The target was a gamma-glutamylcyclotransferase family protein from Oscillospiraceae.

Target sequence: MYVFVYGSLMRGYWNHPLLDNEKYAGAATVKGYGLYNVASYPGVVRREGVGVRGELYDVCERTLSVLDQLEDEGDMYIRRAVTAETDEGEAEAFIYVWNGSVREDDYVPLEKLPWKPLKERLERRGLR

Starting nanobody, numbered sequentially rather than by an antibody scheme: DVQLQASGGGSVQAGGSLRLSCVASQNILRFSAFGWYRQVPGSQRERVALIVKTVTLYAGSVEGRFTISRDNAKNSIYLQMNNLKPEDSAVYYCRAFGRGDYWGQGTQVTVSS

The two are predicted to dock like this:
């Protein structure tokens, strides 16, 4: 089953080791969701006319249960079915949708995705 | 600045048991996940066990014989290894991640026929 990840589970980020034994299925985009910096980590909520860039993984059911625990599924995040767009076409996937409020000031537009943590963004600008 | 101290390795006969311990220098509740990995010379480290909150994963070669657990009050992660086989001989490393990515120094496990 596919999971679309857009934050700390992506390659090179701090929760990615949870996916070490799962098959990477490529970069992907999910439309109809907007990404927000909800804390030191991101979350997505429904937002028309925008999208989210991330990564697609083929995961087993046991790994999905691990991801549900990581994301506090049913409270902090809600797992939803979505269509992800890849270079190979569309794929049905799960996404973790933020189940709290968001601030418009925390919105990250598509041209600045895939997501980067605040510290990495400051380092890229050369800390003036 | 997070230290992981792994211990409990040693030599045992096939069929024996060992319990590995990993003590963190900080409260383990700050991390997302913990794992035990093992490495034989000339190979990459392989994940043998993983725990996130209460959910565990095991490599197929150790499932039913190894148990990962955590004790939040002691800032400790454990690997109980039962019915050990010579193939289980390796250096075992604990790992904590989610806020940083930290490894213990490793502890040698040697299983004789």
């Amino acid at each position: 089953m596919y999971v679309f990840v857009y934050g700390s589970l992506m390659r090179g980020y701090w929760n990615h080791p949870l996916l070490d034994n799962e098959k990477y299925a490529g970069a992907a985009t999910v439309k109809g969701y907007g990404l927000y910096n909800v804390a030191s980590y991101p979350g997505v909520v429904r937002r028309e006319g925008v999208g989210v860039r991330g990564e697609l993984y083929d995961v087993c059911e046991r790994t999905l249960s691990v991801l549900d625990q990581l994301e506090d599924e049913g409270d902090m995040y809600i797992r939803r079915a979505v269509t992800a767009e890849t270079d190979e076409g569309e794929a049905e996937a799960f996404i973790y949708v933020w189940n709290g409020s968001v601030r418009e000031d925390d919105y990250v537009p598509l041209e600045k995705l895939p997501w980067k943590p605040l510290k990495e963004r400051l380092e890229r600008r050369g800390l003036r | 600045d997070v230290q992981l101290q792994a211990s409990g390795g040693g030599s045992v006969q096939a069929g024996g048991s060992l319990r590995l311990s990993c003590v963190a220098s900080q409260n383990i509740l700050r991390f997302s996940a913990f794992g035990w990995y093992r490495q034989v010379p000339g190979s990459q480290r392989e994940r043998v066990a993983l725990i996130v909150k209460t959910v565990t994963l095991y490599a197929g070669s150790v499932e039913g014989r190894f148990t990962i657990s955590r004790d939040n009050a002691k800032n400790s992660i454990y690997l109980q290894m039962n019915n050990l086989k010579p193939e289980d001989s390796a250096v075992y490393y604990c790992r904590a991640f989610g806020r940083g990515d930290y490894w213990g120094q490793g502890t040698q496990v040697t299983v004789s026929s």

All structures and binding effects described here are model predictions, and experiments might show something different.

## Variant 1: T56S

In terms of predicted binding, T56S was an improvement over the starting nanobody. Thr56, in the binder's CDR2, had made no steady contact with the target, and serine, smaller by a methyl group, only grazed the target's Arg62. So faint a contact hardly explains the gain, although a smaller, unbranched side chain may have let the loop settle more comfortably. This variant became the working design.

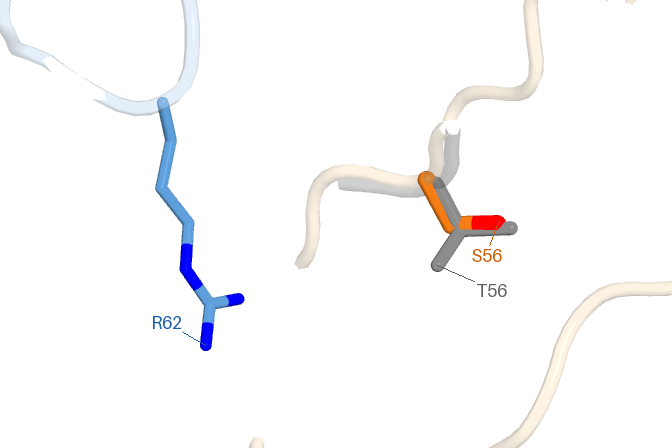
T56S beside the target's Arg62, with the old side chain in gray, the new one in orange and the target in blue. These views use one predicted model apiece and draw its polar contacts as dashes; the text goes by what most predictions agree on, which may be fewer bonds.

## Variant 2: R95S

With R95S, predicted target binding was greatly diminished. Arg95, in CDR3, had packed against the target's Pro17 and formed a salt bridge with its Asp20. Serine, short and uncharged, did neither. The binder also lost the hydrogen bond from Ser32 to the target's Asn15 and the packing of Phe97 on its Leu18, which suggests that the long arginine helped hold the surrounding interface in place. Arg95 was retained.

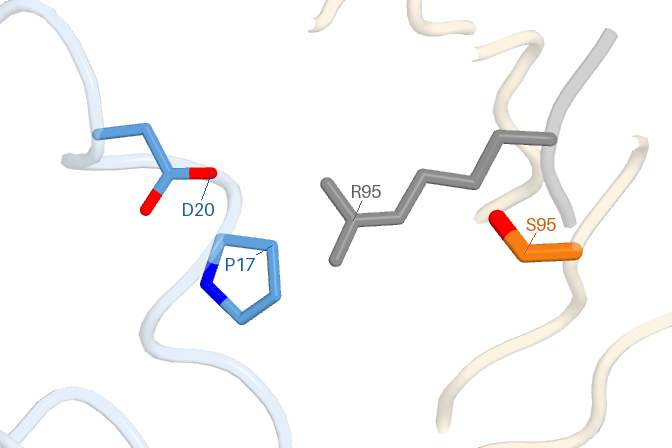
R95S with the target's Pro17 and Asp20.

## Variant 3: L57R and G98E

In the L57R and G98E variant, the modelled interaction with the target was severely weakened. Leu57 in CDR2 had rested against the target's Arg62, Thr63 and Val66, while Gly98 in CDR3 had hydrogen-bonded through its backbone to the target's Trp14. The variant could not be placed on the target reliably, so its new contacts are unknown. An arginine near Arg62 could have been repelled, and a glutamate could have disturbed the close backbone approach to Trp14, but the effects could not be separated. Neither substitution was kept.

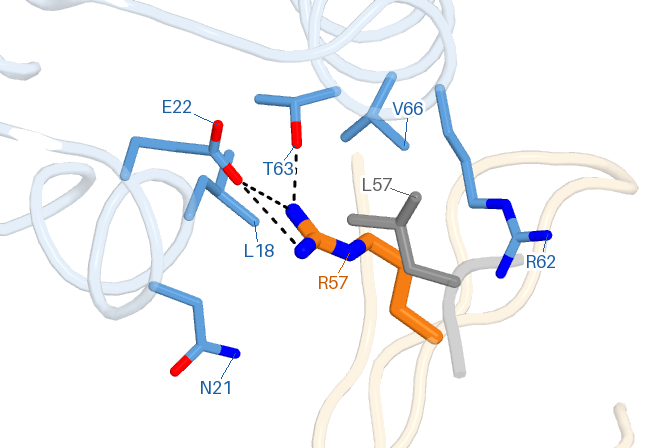
L57R with nearby target residues, including Leu18, Arg62, Thr63 and Val66.

## Variant 4: G98M

For computed binding, G98M was a large step backward from the working design. The backbone hydrogen bonding between the binder's Gly98 and the target's Trp14 disappeared, and methionine found no lasting contact in exchange. Glycine can adopt conformations and fit spaces that other residues cannot, and CDR3 probably relied on that freedom here. The glycine stayed.

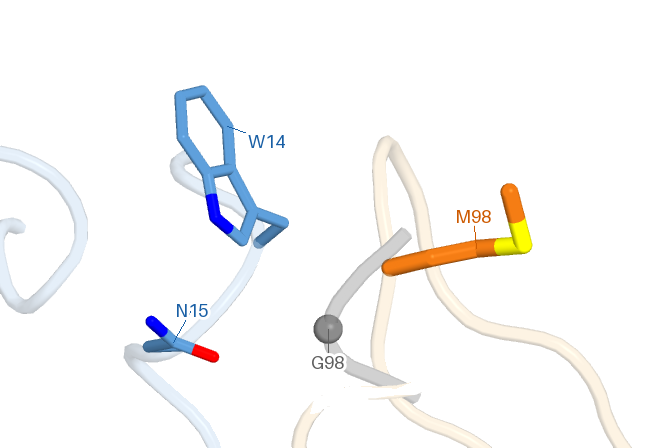
G98M with the target's Trp14 and Asn15.

## Variant 5: S32T and Y58L

The pair S32T and Y58L left predicted binding much diminished. Ser32 in CDR1 had formed a hydrogen bond with the target's Asn15. Threonine also carries a hydroxyl, but it gave up that bond and packed against the target's Leu70 instead. Position 58 in CDR2 had no steady target contact as tyrosine or leucine, though the neighbouring Leu57 lost its packing on the target's Val66. Either the lost hydrogen bond or a disturbance of CDR2 could have been responsible, and both substitutions were dropped.

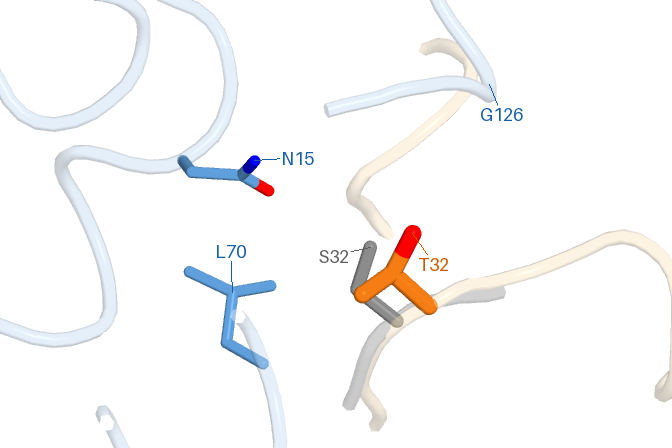
S32T with the target's Asn15, Leu70 and Gly126.

## Variant 6: S56H

In the S56H variant, the interaction with the target was predicted to be far weaker. Histidine at this CDR2 position merely brushed the target's Arg62, as serine had, so the contacts did not account for the loss. Since serine outperformed both threonine and histidine, the position may have had little room for bulk. The working design kept Ser56.

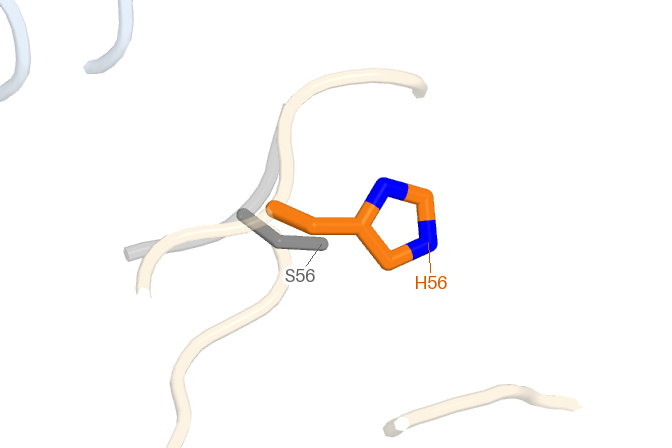
S56H, with no target residue close enough to be drawn.

## Variant 7: T54K and G98S

In terms of expected binding, T54K with G98S was a step back from the working design. Position 54 in CDR2 only skimmed the target's Gln69, whether as threonine or lysine. In CDR3, Ser98 lost glycine's backbone hydrogen bonding to the target's Trp14 and remained in marginal contact with it, while the binder's Arg99 began to pack on that tryptophan. The result fitted a preference for glycine at position 98, although a contribution from Lys54 could not be excluded. Neither change was carried forward.

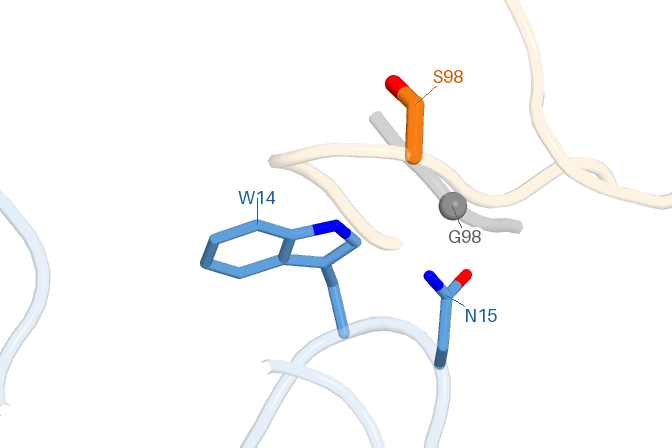
G98S with the target's Trp14 and Asn15.

## Variant 8: F34L and V55A

With F34L and V55A, predicted target binding was greatly enhanced. Position 34 in CDR1 made no steady target contact before or after. In CDR2, Val55 had packed against Ser65, Val66 and Gln69 on a target helix, and alanine kept Val66 and Gln69 while letting go of Ser65.

The contacts alone did not explain the gain. A methyl group may have fitted against the helix more easily than branched valine, or Leu34 may have altered packing within the nanobody. Neither substitution was tried alone, and both entered the working design.

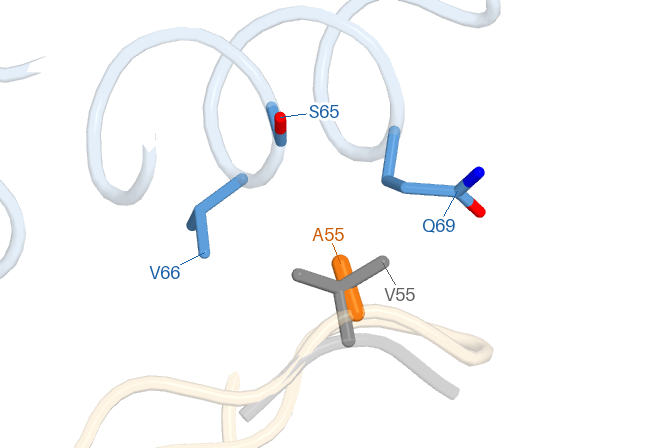
V55A with the target's Ser65, Val66 and Gln69.

## Variant 9: V52I and K53Y

In the V52I and K53Y variant, the computed interaction was sharply weakened. Val52 in CDR2 had nestled among the target's Leu18, Val66, Gln69 and Leu70, whereas the larger isoleucine held only Val66 and Leu70. Lys53 had packed on the target's Gln69, hydrogen-bonded to its backbone and formed a salt bridge with Asp72. Tyrosine preserved only the packing, and its neutral ring could not replace the charge pairing. Both positions lost contacts, so either or both may have caused the decline. Val52 and Lys53 were retained.

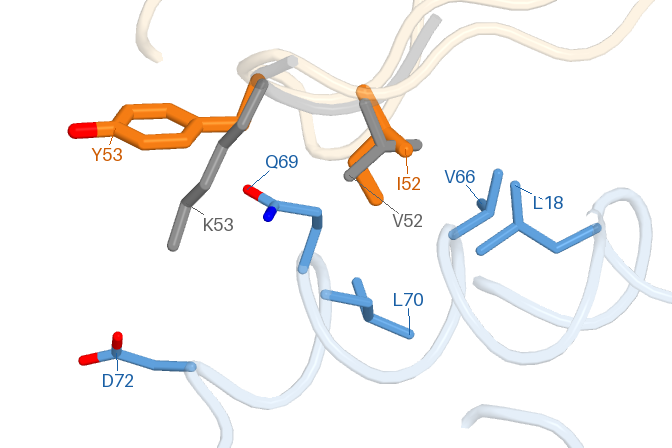
V52I and K53Y with the target's Leu18, Val66, Gln69, Leu70 and Asp72.

## Variant 10: A55F and R95P

As for predicted binding, A55F with R95P fell far behind the working design, and the nanobody adopted a different pose. Phe55 in CDR2 still packed against the target's Val66 and Gln69, as alanine had. In CDR3, proline lost the packing of Arg95 on the target's Pro17. The bulky ring may have displaced CDR2, and proline may have distorted the base of CDR3, but removing Arg95 had already proved costly by itself. Both substitutions were discarded.

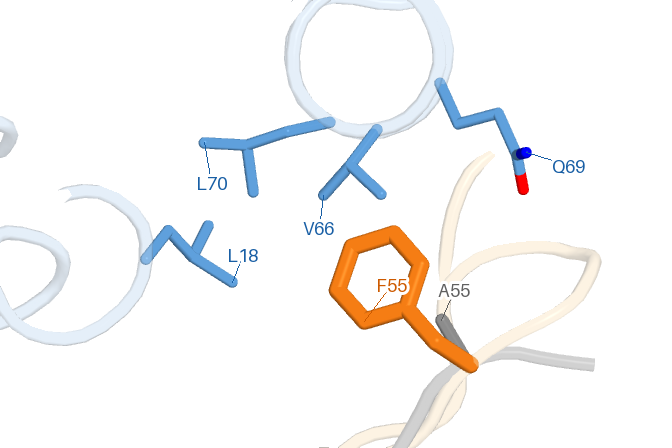
A55F with the target's Leu18, Val66, Gln69 and Leu70, the old binder being laid onto the new pose.

## Variant 11: G100H

The G100H substitution enhanced modelled target binding. Neither glycine nor histidine at this CDR3 position made a steady contact with the target, but the adjacent Arg99 gained packing on the target's Trp14. The benefit may therefore have been indirect, with a less flexible residue steadying the loop so that the arginine lay against the indole ring. His100 joined the working design.

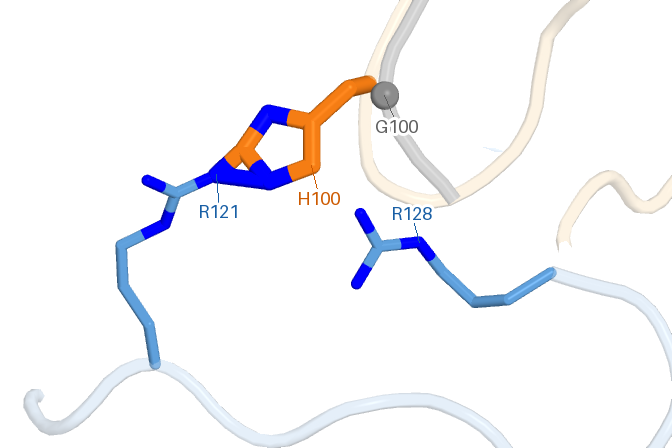
G100H with the target's Arg121 and Arg128.

## Variant 12: R30S and R95T

In the R30S and R95T variant, the expected interaction with the target was greatly weakened. Arg30 in CDR1 had only a glancing contact with the target's Leu127, and serine had no steady one. Thr95 did not maintain arginine's packing on the target's Pro17. The pose shifted, and the binder's His100 came to rest on the target's Arg124 while its Phe97 left Leu18. This echoed R95S, making position 95 the likelier cause, though R30S was not tested alone. The working design was unchanged.

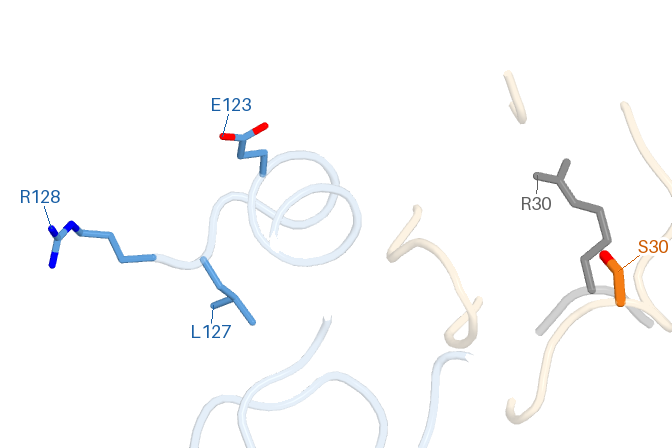
R30S with the target's Glu123, Leu127 and Arg128.

## Variant 13: R95V

In terms of predicted binding, R95V was a major setback relative to the working design. Valine made no steady target contact, so the packing on the target's Pro17 was lost, and the binder's Phe97 again came away from Leu18. A short hydrophobic side chain thus failed much as short polar ones had, suggesting that arginine's reach mattered. Arg95 stayed.

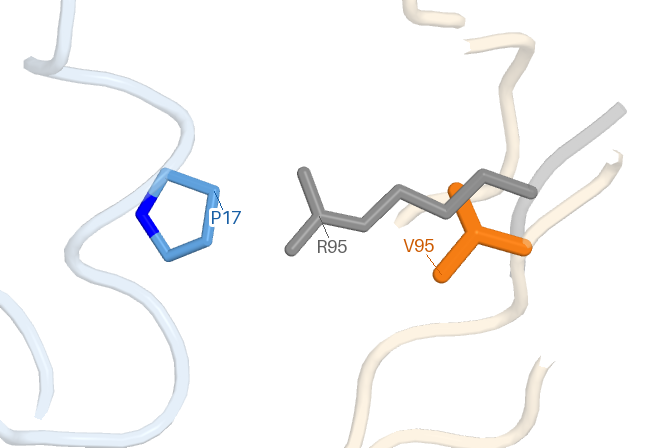
R95V with the target's Pro17.

## Variant 14: F31L and R99Y

With F31L and R99Y, computed target binding was diminished. Position 31 in CDR1 had no steady target contact with either residue. Arg99 in CDR3 had packed on the target's Trp14 and Leu122 and hydrogen-bonded to both the backbone and side chain of its Ser40. Tyrosine kept that packing and added Leu127, but lost the hydrogen bonds. Extra nonpolar contact may have been a poor exchange for the guanidinium group's hydrogen bonding, although F31L could also have affected CDR1. Neither was adopted.

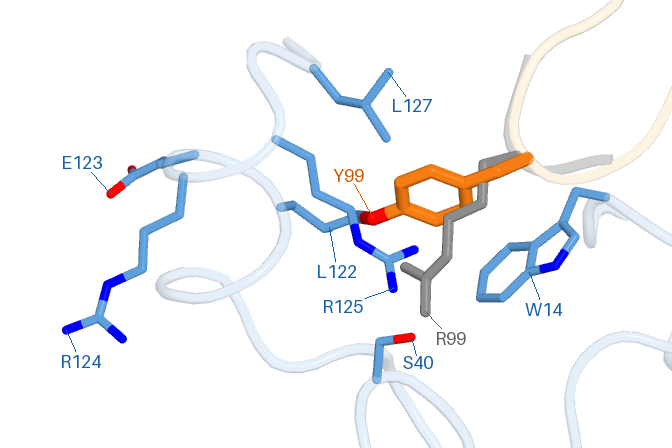
R99Y with nearby target residues, including Trp14, Ser40, Leu122 and Leu127.

## Variant 15: N27L and S32W

In the N27L and S32W variant, the predicted interaction was weakened. Both positions lie in CDR1, and position 27 made no steady target contact before or after. Trp32 gave up serine's hydrogen bond to the target's Asn15 for a fleeting touch on Leu127. In CDR2, Ala55 gained packing on the target's Ser65, while Val52 lost Leu18. As with threonine, replacing Ser32 removed the Asn15 bond and accompanied a decline, but each time a second substitution was present. Both changes were set aside.

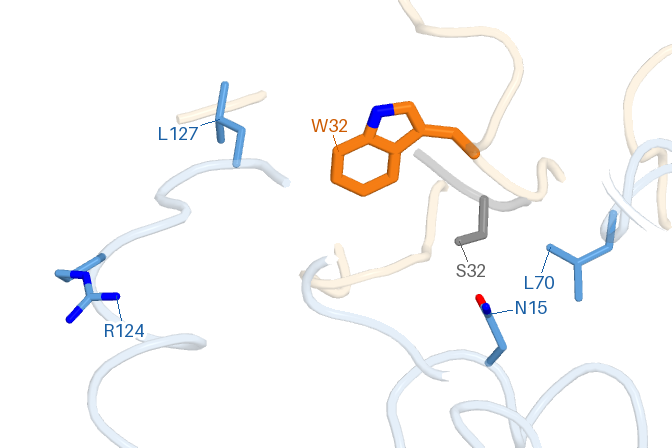
S32W with the target's Asn15, Leu70, Arg124 and Leu127.

## Variant 16: L29T

For predicted binding, L29T was neither a clear gain nor a clear loss relative to the working design. This CDR1 position made no steady target contact as leucine or threonine, which probably explains why it tolerated a smaller, more polar side chain. The working design kept Leu29.

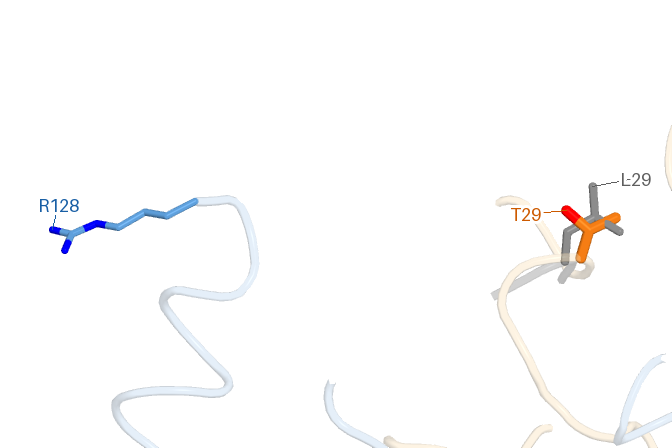
L29T with the target's Arg128.

## The resulting design and the target's preferences

The best design was variant 11, carrying F34L, V55A, T56S and G100H. It was predicted to bind far better than the starting nanobody, and its interface was modelled with confidence.

Final sequence: DVQLQASGGGSVQAGGSLRLSCVASQNILRFSALGWYRQVPGSQRERVALIVKTASLYAGSVEGRFTISRDNAKNSIYLQMNNLKPEDSAVYYCRAFGRHDYWGQGTQVTVSS

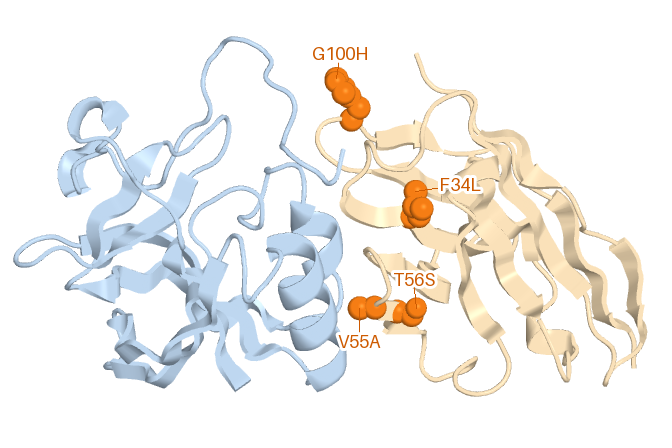
The final complex, with the target in pale blue, the binder in pale orange and the side chains that differ from the start as orange spheres.

The predictions favored compact aliphatic side chains in CDR2, facing the target's helices. The binder's Leu50 lay on Leu18, its Val52 among Leu18, Val66, Gln69 and Leu70, its Ala55 on Val66 and Gln69, and its Leu57 on Arg62. Polar groups complemented this packing: Lys53 engaged the target's Asp72 and Gln69, the small hydroxyl of Ser32 met Asn15, and the framework residue Arg47 bonded to the backbone of Pro17 and packed on Asn21.

In CDR3, the predictions favored a long arginine at position 95 against the target's Pro17, with the aromatic Phe97 covering Pro17 and Leu18. They also favored glycine at 98, and an arginine at 99 that could pack on the target's Trp14 and Leu122 while hydrogen-bonding to Ser40. Leu34, Ser56 and His100 came with predicted gains despite little or no direct contact, so positions bordering the interface also deserve attention.

The changes most clearly disfavored were shortening Arg95, replacing Gly98 and putting a bulky residue at position 56. On the less certain evidence of paired substitutions, the predictions also argued against enlarging positions 52 and 55, placing a charge at 57, and trading the polar bonds of Ser32, Lys53 or Arg99 for extra bulk or nonpolar contact.